The target is Cmr5, a protein associated with the type III-B CRISPR system of Thermosphaera aggregans. Its site is a largely helical surface of hydrophobic and aromatic side chains bordered by charges.

Target sequence: MKSLVDKYEETLSQAKIAAGYIGVDDNRVMVFLKGLDKLLEESVFLTLNPDKFSKKYLTSDLGRFVRAYYSYLKIIGIPYLIELLEELLKKLENSTCKDCVDKTRSLITSFNQLLGTLRSREELP

Starting minibinder, with three helices: MSERERERERERLRERDERYEKLAEAYKKFLREKFKAAMKEIKEEWDEMSKEERKEAIEHLKEMAHMAGLDKKELRELKELVEELEKQL

Predicted starting complex, target first:
Amino acid sequence: MKSLVDKYEETLSQAKIAAGYIGVDDNRVMVFLKGLDKLLEESVFLTLNPDKFSKKYLTSDLGRFVRAYYSYLKIIGIPYLIELLEELLKKLENSTCKDCVDKTRSLITSFNQLLGTLRSREELP
Amino acid sequence: MSERERERERERLRERDERYEKLAEAYKKFLREKFKAAMKEIKEEWDEMSKEERKEAIEHLKEMAHMAGLDKKELRELKELVEELEKQL
């Protein structure tokens, strides 16, 4: 089973590949974009349970793991994905795939909202 | 856009990608290291945990496995540990 970190790394790689198919095979671009719905859903589920990790665990190796994991999402996974989606959007705006444009904009909004939620939490992470 | 501007843009993006890739590799290594340490910590402290703490610890191990990117050997070790600890609840 792939971890969420592995899913983000795969997704980041596929975002770069999708950019090369703009105007060549827009269906492959849309398939990639629709796949991000699943990644977003899984990421949101993890952010809905902030109280799961009590303050007691902040000083243990369990707490260090949890902090490192949420730090990955806040610092790398989500911000990098948003940057790649913004680059994709710039290229898509010069293309004829309006559905790709609309979907990309929606995803950027959703991932930015998730990122804001993660950054506003005072609890572990 | 001039060719010089395009070249600077490609170099900037490559440098960004390299930065993110280095950070991601460091985080993955650290996550796996801390996961192993957490398993050891739970095993060492298990007898002194309440029933509720034991349930919480098992749930955290399962969640961490989804997050840590474990290889086949590590997943087998985790499965064996979880099964053993669940018998002791």

All structures here are computed models of target and binder, and all binding outcomes are computational predictions, not measurements. Each round mutates the parent sequence, the best binder design so far, and is judged against it.

Q: What does L13A+R16E+K28M+E53P do? The original binder residues meet target Glu87, Glu83/Glu87, Val5/Glu9 and Lys56, respectively.

A: The variant is expected to be a much weaker binder and cannot be placed reliably. Removing salt bridges and putting proline in a helix could both contribute.

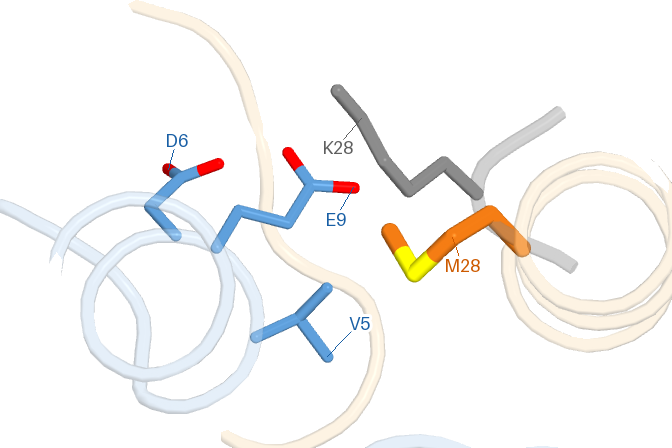
K28M overlaid on the earlier pose near target Val5, Asp6 and Glu9, with old side chains gray, new ones orange and the target blue. In every panel, a dashed line is a polar contact in that particular model; the description keeps to bonds found in a majority of the models.

Q: Binder Tyr27 lies against target Ser71, Tyr72 and Ile76, and binder Leu31 against target Phe65, Ala68 and Tyr69. What about Y27R+L31H?

A: A weaker binder is expected. Arg27 hydrogen-bonds to the backbone of target Ala68, while His31 loses contact with that alanine. This nonpolar patch probably disfavors polar replacements.

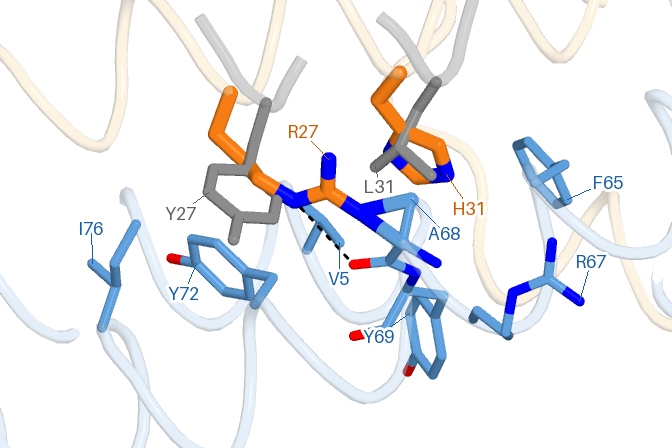
Y27R+L31H near target Phe65, Ala68, Tyr69, Tyr72 and Ile76.

Q: How does R16Y+Y20L+H60L+M64I fare? Binder Arg16 and Tyr20 engage the target's Tyr80/Glu83 region, while binder His60 and Met64 touch target Leu62.

A: It is expected to be a far weaker binder, with no dependable placement. Losing the polar partners of target Glu83 may contribute.

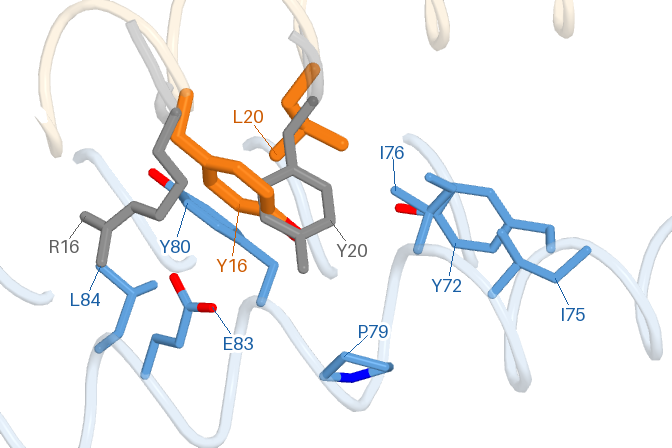
Y20L+R16Y near target Ile76, Tyr80 and Glu83.

Q: Binder Tyr20 touches target Ile76 and Tyr80 and hydrogen-bonds to Glu83. What does Y20W change?

A: Predicted binding is about the same, so the parent sequence stays. Tryptophan keeps those interactions and reaches target Pro79, but salt bridges lost elsewhere may offset this.

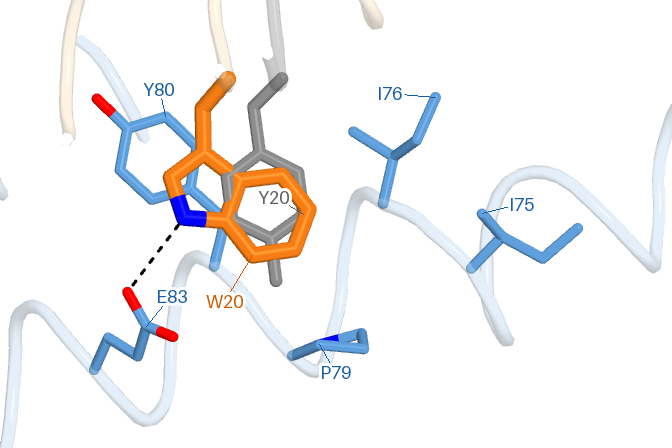
Y20W near target Ile76, Pro79, Tyr80 and Glu83.

Q: Binder Glu56 touches target Tyr57, and binder His60 meets target Lys52 and Leu62. What follows from E56Q+H60S?

A: This is expected to be a stronger binder and becomes the parent sequence. Both positions lose contact, but binder Met64 now reaches target Phe53 and Val66. The smaller serine may let the second helix settle, though neither mutation is tested alone.

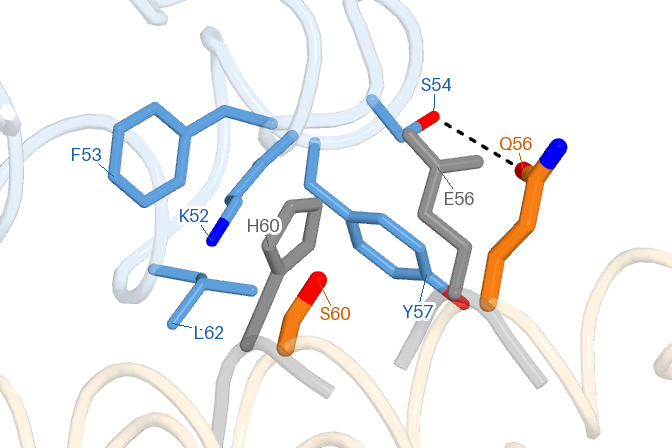
H60S+E56Q near target Lys52, Tyr57 and Leu62.

Q: Binder Asp17 bonds with target Lys16 and Tyr80, while binder Met64 contacts target Phe53, Leu62, Phe65 and Val66. What about D17R+M64L?

A: Expect a much weaker binder, whose position is uncertain. Arginine might repel target Lys16, and branched leucine might fit less well than methionine.

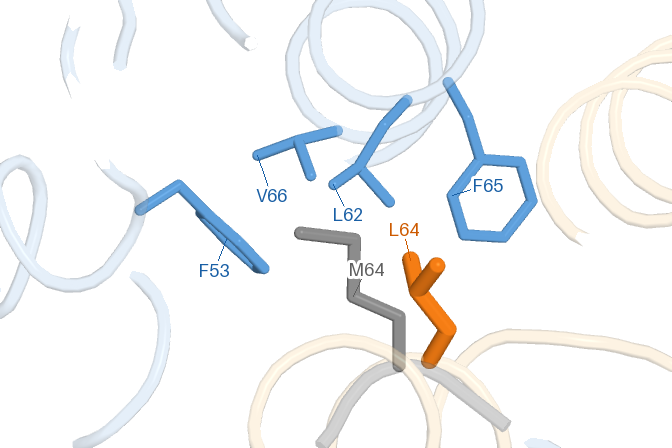
M64L near target Phe53, Leu62, Phe65 and Val66.

Q: Gly69, in a binder loop, grazes target Ser3 and Asp6. What does G69P do?

A: It is expected to make a much stronger binder and is carried forward. Pro69 rests against target Val5, and binder His66 gains a backbone hydrogen bond with target Leu4. Proline probably stiffens the loop in a shape that suits the target's N-terminus.

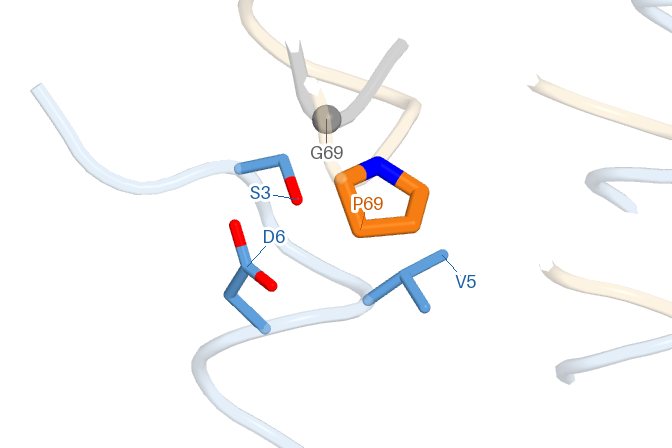
G69P near target Ser3, Val5 and Asp6.

Q: How does D17E+L23M+F35I+E53M compare? The original binder residues meet target Lys16/Tyr80, Ile76, Phe65 and Lys56, respectively.

A: A far weaker binder is expected. Glu17 keeps target Lys16 but loses Tyr80, and Met53 cannot form a salt bridge. Positions 23 and 35 keep their partners, so the lost polar bonds are plausible causes.

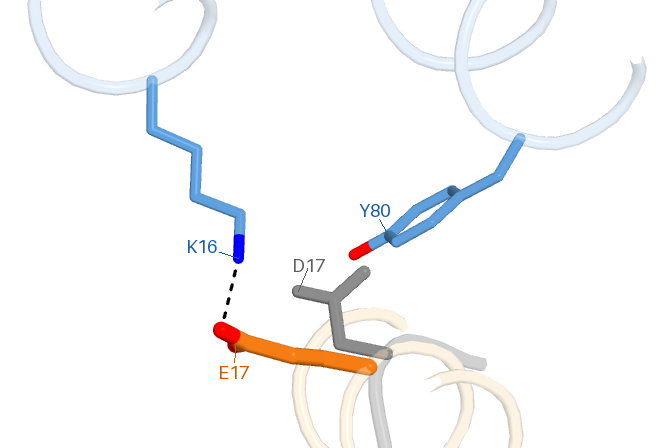
D17E near target Lys16 and Tyr80.

Q: Binder Phe30 touches target Ala68, and binder Lys34 meets target Asp61, Arg64 and Phe65. Binder Lys73 and Gln88 have no lasting contacts. What about F30M+K34Y+K73E+Q88M?

A: The result, expected to be a stronger binder, becomes the parent sequence. Tyr34 gives up a salt bridge but covers target Arg64, Phe65 and Ala68, while the other new residues make no lasting contact. Aromatic packing may help, but its contribution is not isolated.

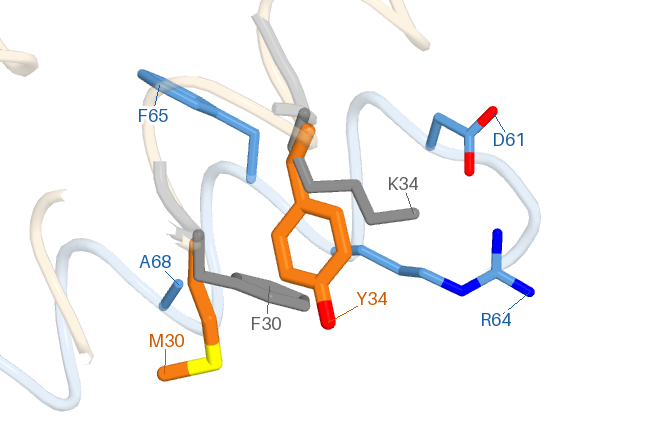
K34Y+F30M near target Asp61, Arg64, Phe65 and Ala68.

Q: Binder Met64 now lies against target Leu62 and Phe65. What is the effect of M64D?

A: The mutant is expected to be a weaker binder. Asp64 touches target Phe53 and Phe65 but leaves Leu62, and binder Glu63 loses its salt bridge to target Lys52. Burying a charge among aromatic rings is probably costly.

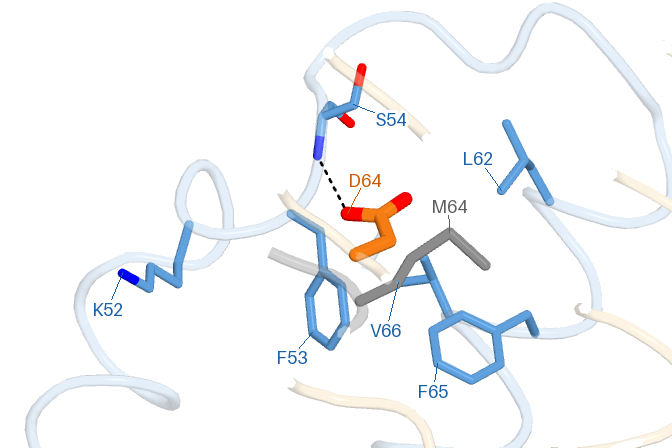
M64D near target Lys52, Phe53, Leu62 and Phe65.

Q: What comes of R16E+A24I+L31M+H66Y? The original binder residues meet target Glu83/Glu87, Ile76, Phe65/Ala68/Tyr69 and Leu4/Leu46, respectively.

A: Expect a much weaker binder. Ile24 and Met31 add contacts, but Tyr66 loses target Leu46, and Glu16 trades salt bridges for a like charge beside target Glu83. That repulsion is a likely contributor.

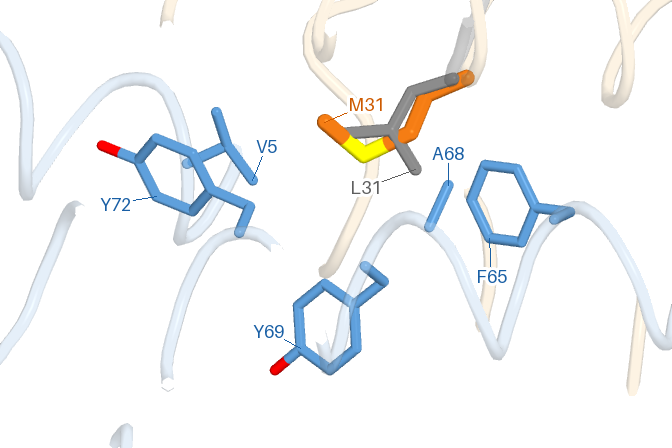
L31M near target Val5, Phe65, Ala68 and Tyr69.

Q: Binder Leu31, Tyr34 and Met67 surround target Phe65, and binder His66 touches target Leu4 and Leu46. How does L31T+Y34G+H66Y+M67I fare?

A: It is expected to be a far weaker binder. Thr31 retains only target Phe65, Gly34 scarcely reaches it, and Ile67 retains only target Tyr69. The shorter residues probably leave the hydrophobic center poorly covered.

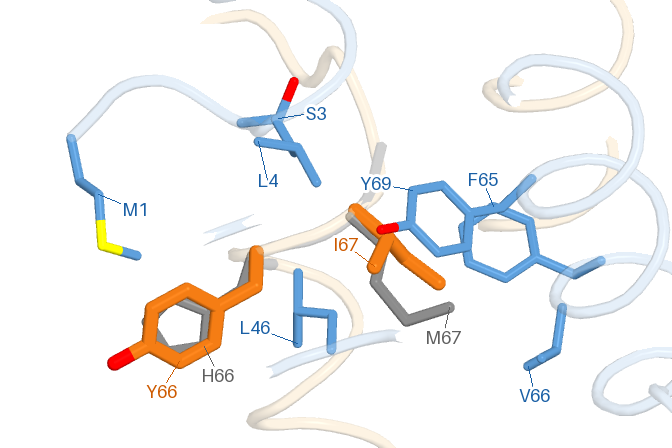
M67I+H66Y near target Leu4, Leu46, Phe65 and Tyr69.

Q: Binder Asp17 hydrogen-bonds to target Tyr80. What does D17K do?

A: A weaker binder is expected. Lys17 loses that bond and pairs with target Glu87, which binder Arg16 gives up. The new salt bridge seems merely to replace an existing one.

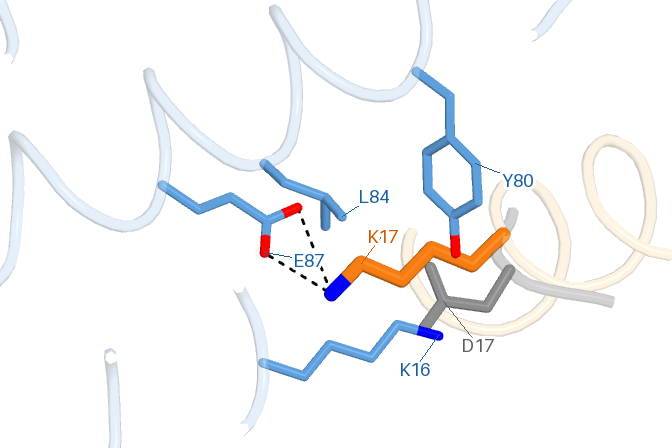
D17K near target Lys16, Tyr80 and Glu87.

Q: Binder Leu13 touches target Glu87, while binder Tyr34, Ala38 and Glu41 line the target stretch from Ser60 to Ala68. What about L13I+Y34K+A38L+E41R?

A: This combination is expected to be a much weaker binder. Arg41 forms a salt bridge with target Asp61, but the hydrogen bond to its backbone disappears. Leu38 loses target Leu62, perhaps because it is too bulky to sit close.

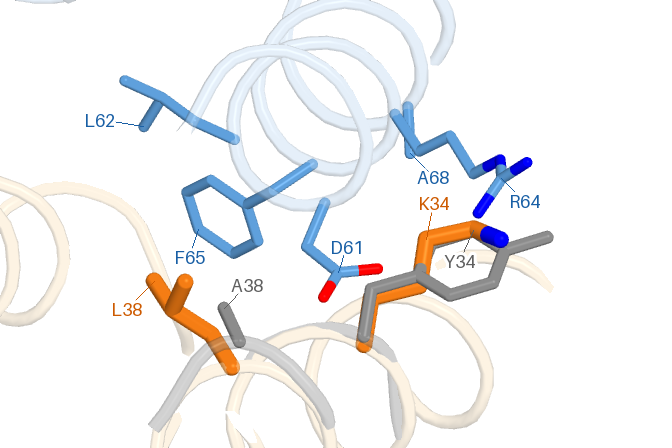
Y34K+A38L near target Asp61, Leu62, Arg64 and Phe65.

Q: Binder Met67 spans target Phe53, Phe65 and Tyr69. How does M67T compare?

A: Threonine is expected to give a weaker binder. It keeps only target Tyr69, as isoleucine did, suggesting that short, branched side chains cannot reach across this cluster.

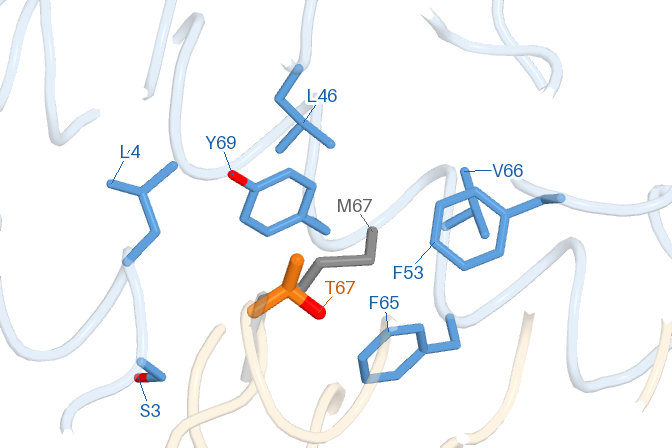
M67T near target Phe53, Phe65 and Tyr69.

Q: Binder loop residue Ala68 touches target Phe65, and its backbone hydrogen-bonds to target Ser3. What follows from A68P?

A: The variant is expected to be a far weaker binder. The Phe65 contact survives, but the hydrogen bond does not. Proline has no backbone NH to donate and may also distort the loop here.

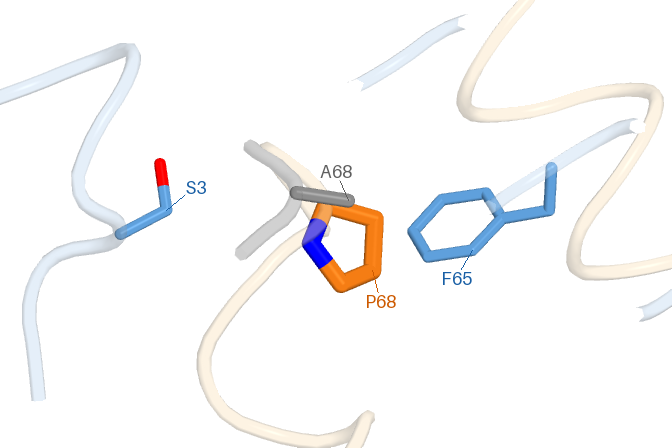
A68P near target Ser3 and Phe65.

Q: Binder Ala24 touches target Ile76, and binder Ala37 touches target Asp61. What does A24V+A37G do?

A: Expect a weaker binder. Val24 trades target Ile76 for Glu9, and Gly37 only brushes target Asp61. Glycine may also destabilize the helix.

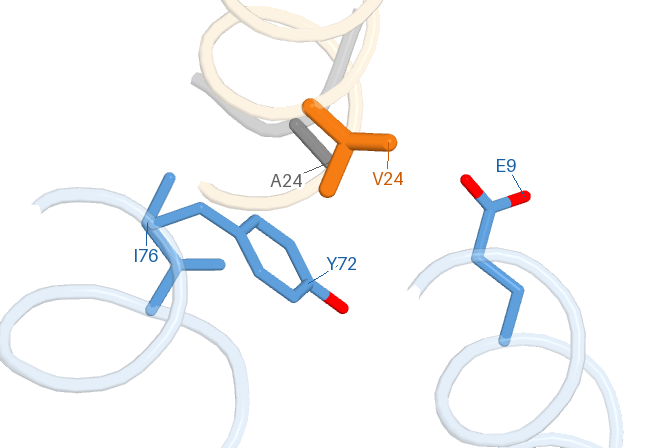
A24V near target Glu9, Tyr72 and Ile76.

Q: What about L13K+L23Q+F35L+P69G? The original binder residues touch target Glu87, Ile76, Phe65 and Val5, respectively.

A: A much weaker binder is expected. Lys13 gains a salt bridge to target Glu87, but Gly69 loses target Val5. Undoing the earlier proline gain probably accounts for part of the drop.

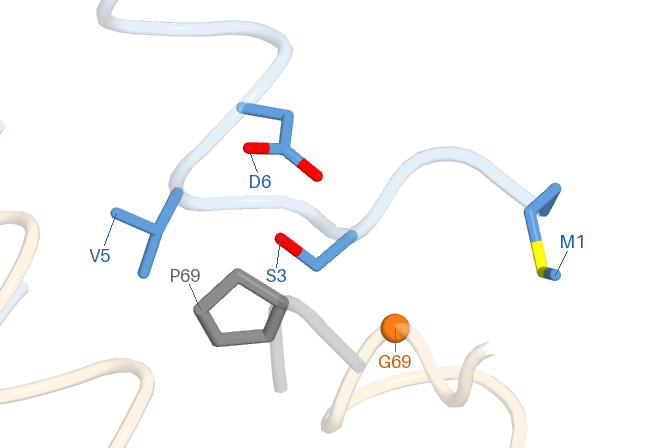
P69G near target Ser3, Val5 and Asp6.

Q: Binder Tyr20 and Tyr27 flank target Ile76, binder Ala38 meets target Asp61 and Leu62, and binder Met67 reaches target Phe53, Phe65 and Tyr69. How does Y20H+Y27L+A38K+M67Y fare?

A: It is expected to be a far weaker binder, and no reliable complex emerges, leaving no contacts to explain the result.

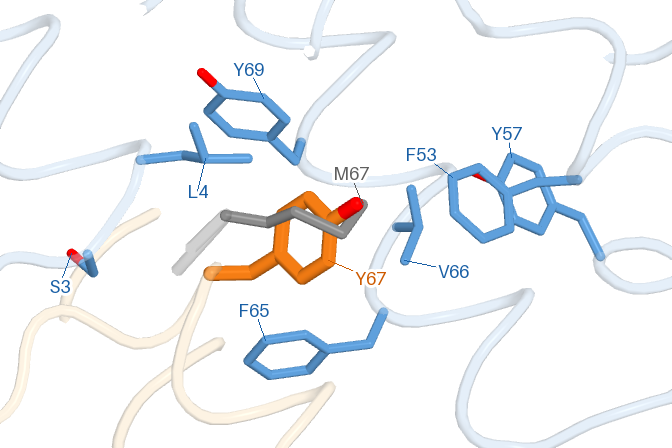
M67Y near target Phe53, Phe65 and Tyr69.

The best design comes from the ninth round and carries F30M+K34Y+E56Q+H60S+G69P+K73E+Q88M. It is expected to be a much stronger binder than the start, with a confidently modelled interface.

Final sequence: MSERERERERERLRERDERYEKLAEAYKKMLREYFKAAMKEIKEEWDEMSKEERKQAIESLKEMAHMAPLDKEELRELKELVEELEKML

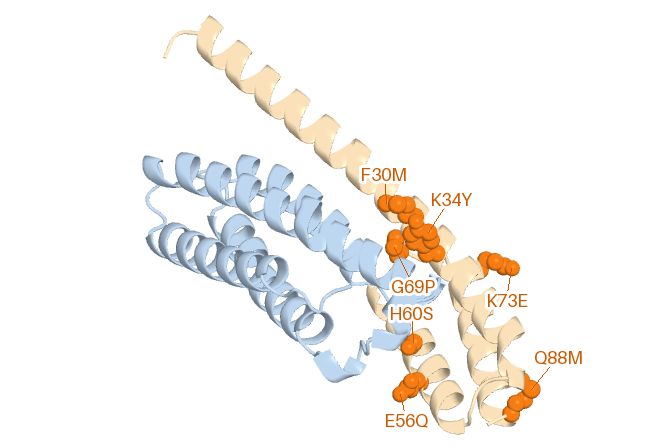
The final complex, with the target pale blue, the binder pale orange and side chains changed from the start as orange spheres.

The predictions favor hydrophobic cover around target Phe65, Ala68 and Tyr69, supplied by binder Leu31, Tyr34, Phe35, Met64 and Met67. Binder Tyr27 and a large aromatic at position 20, tyrosine or tryptophan, cover the region around target Ile76. At the polar edge, the favored pairs are binder Arg16 with target Glu83 and Glu87, and binder Asp17 with target Tyr80. Beside the target's N-terminus, the models prefer proline at binder position 69, the clearest single gain, with backbone hydrogen bonds preserved at positions 66 and 68.

They disfavor a negative charge at binder position 64, a short side chain at 67, lysine at 17 and proline at 68. On less direct evidence from combined mutations, they also favor keeping alanine at 24, 37 and 38 and a small residue at 60, and avoiding an acid at 16 or polar residues at 31.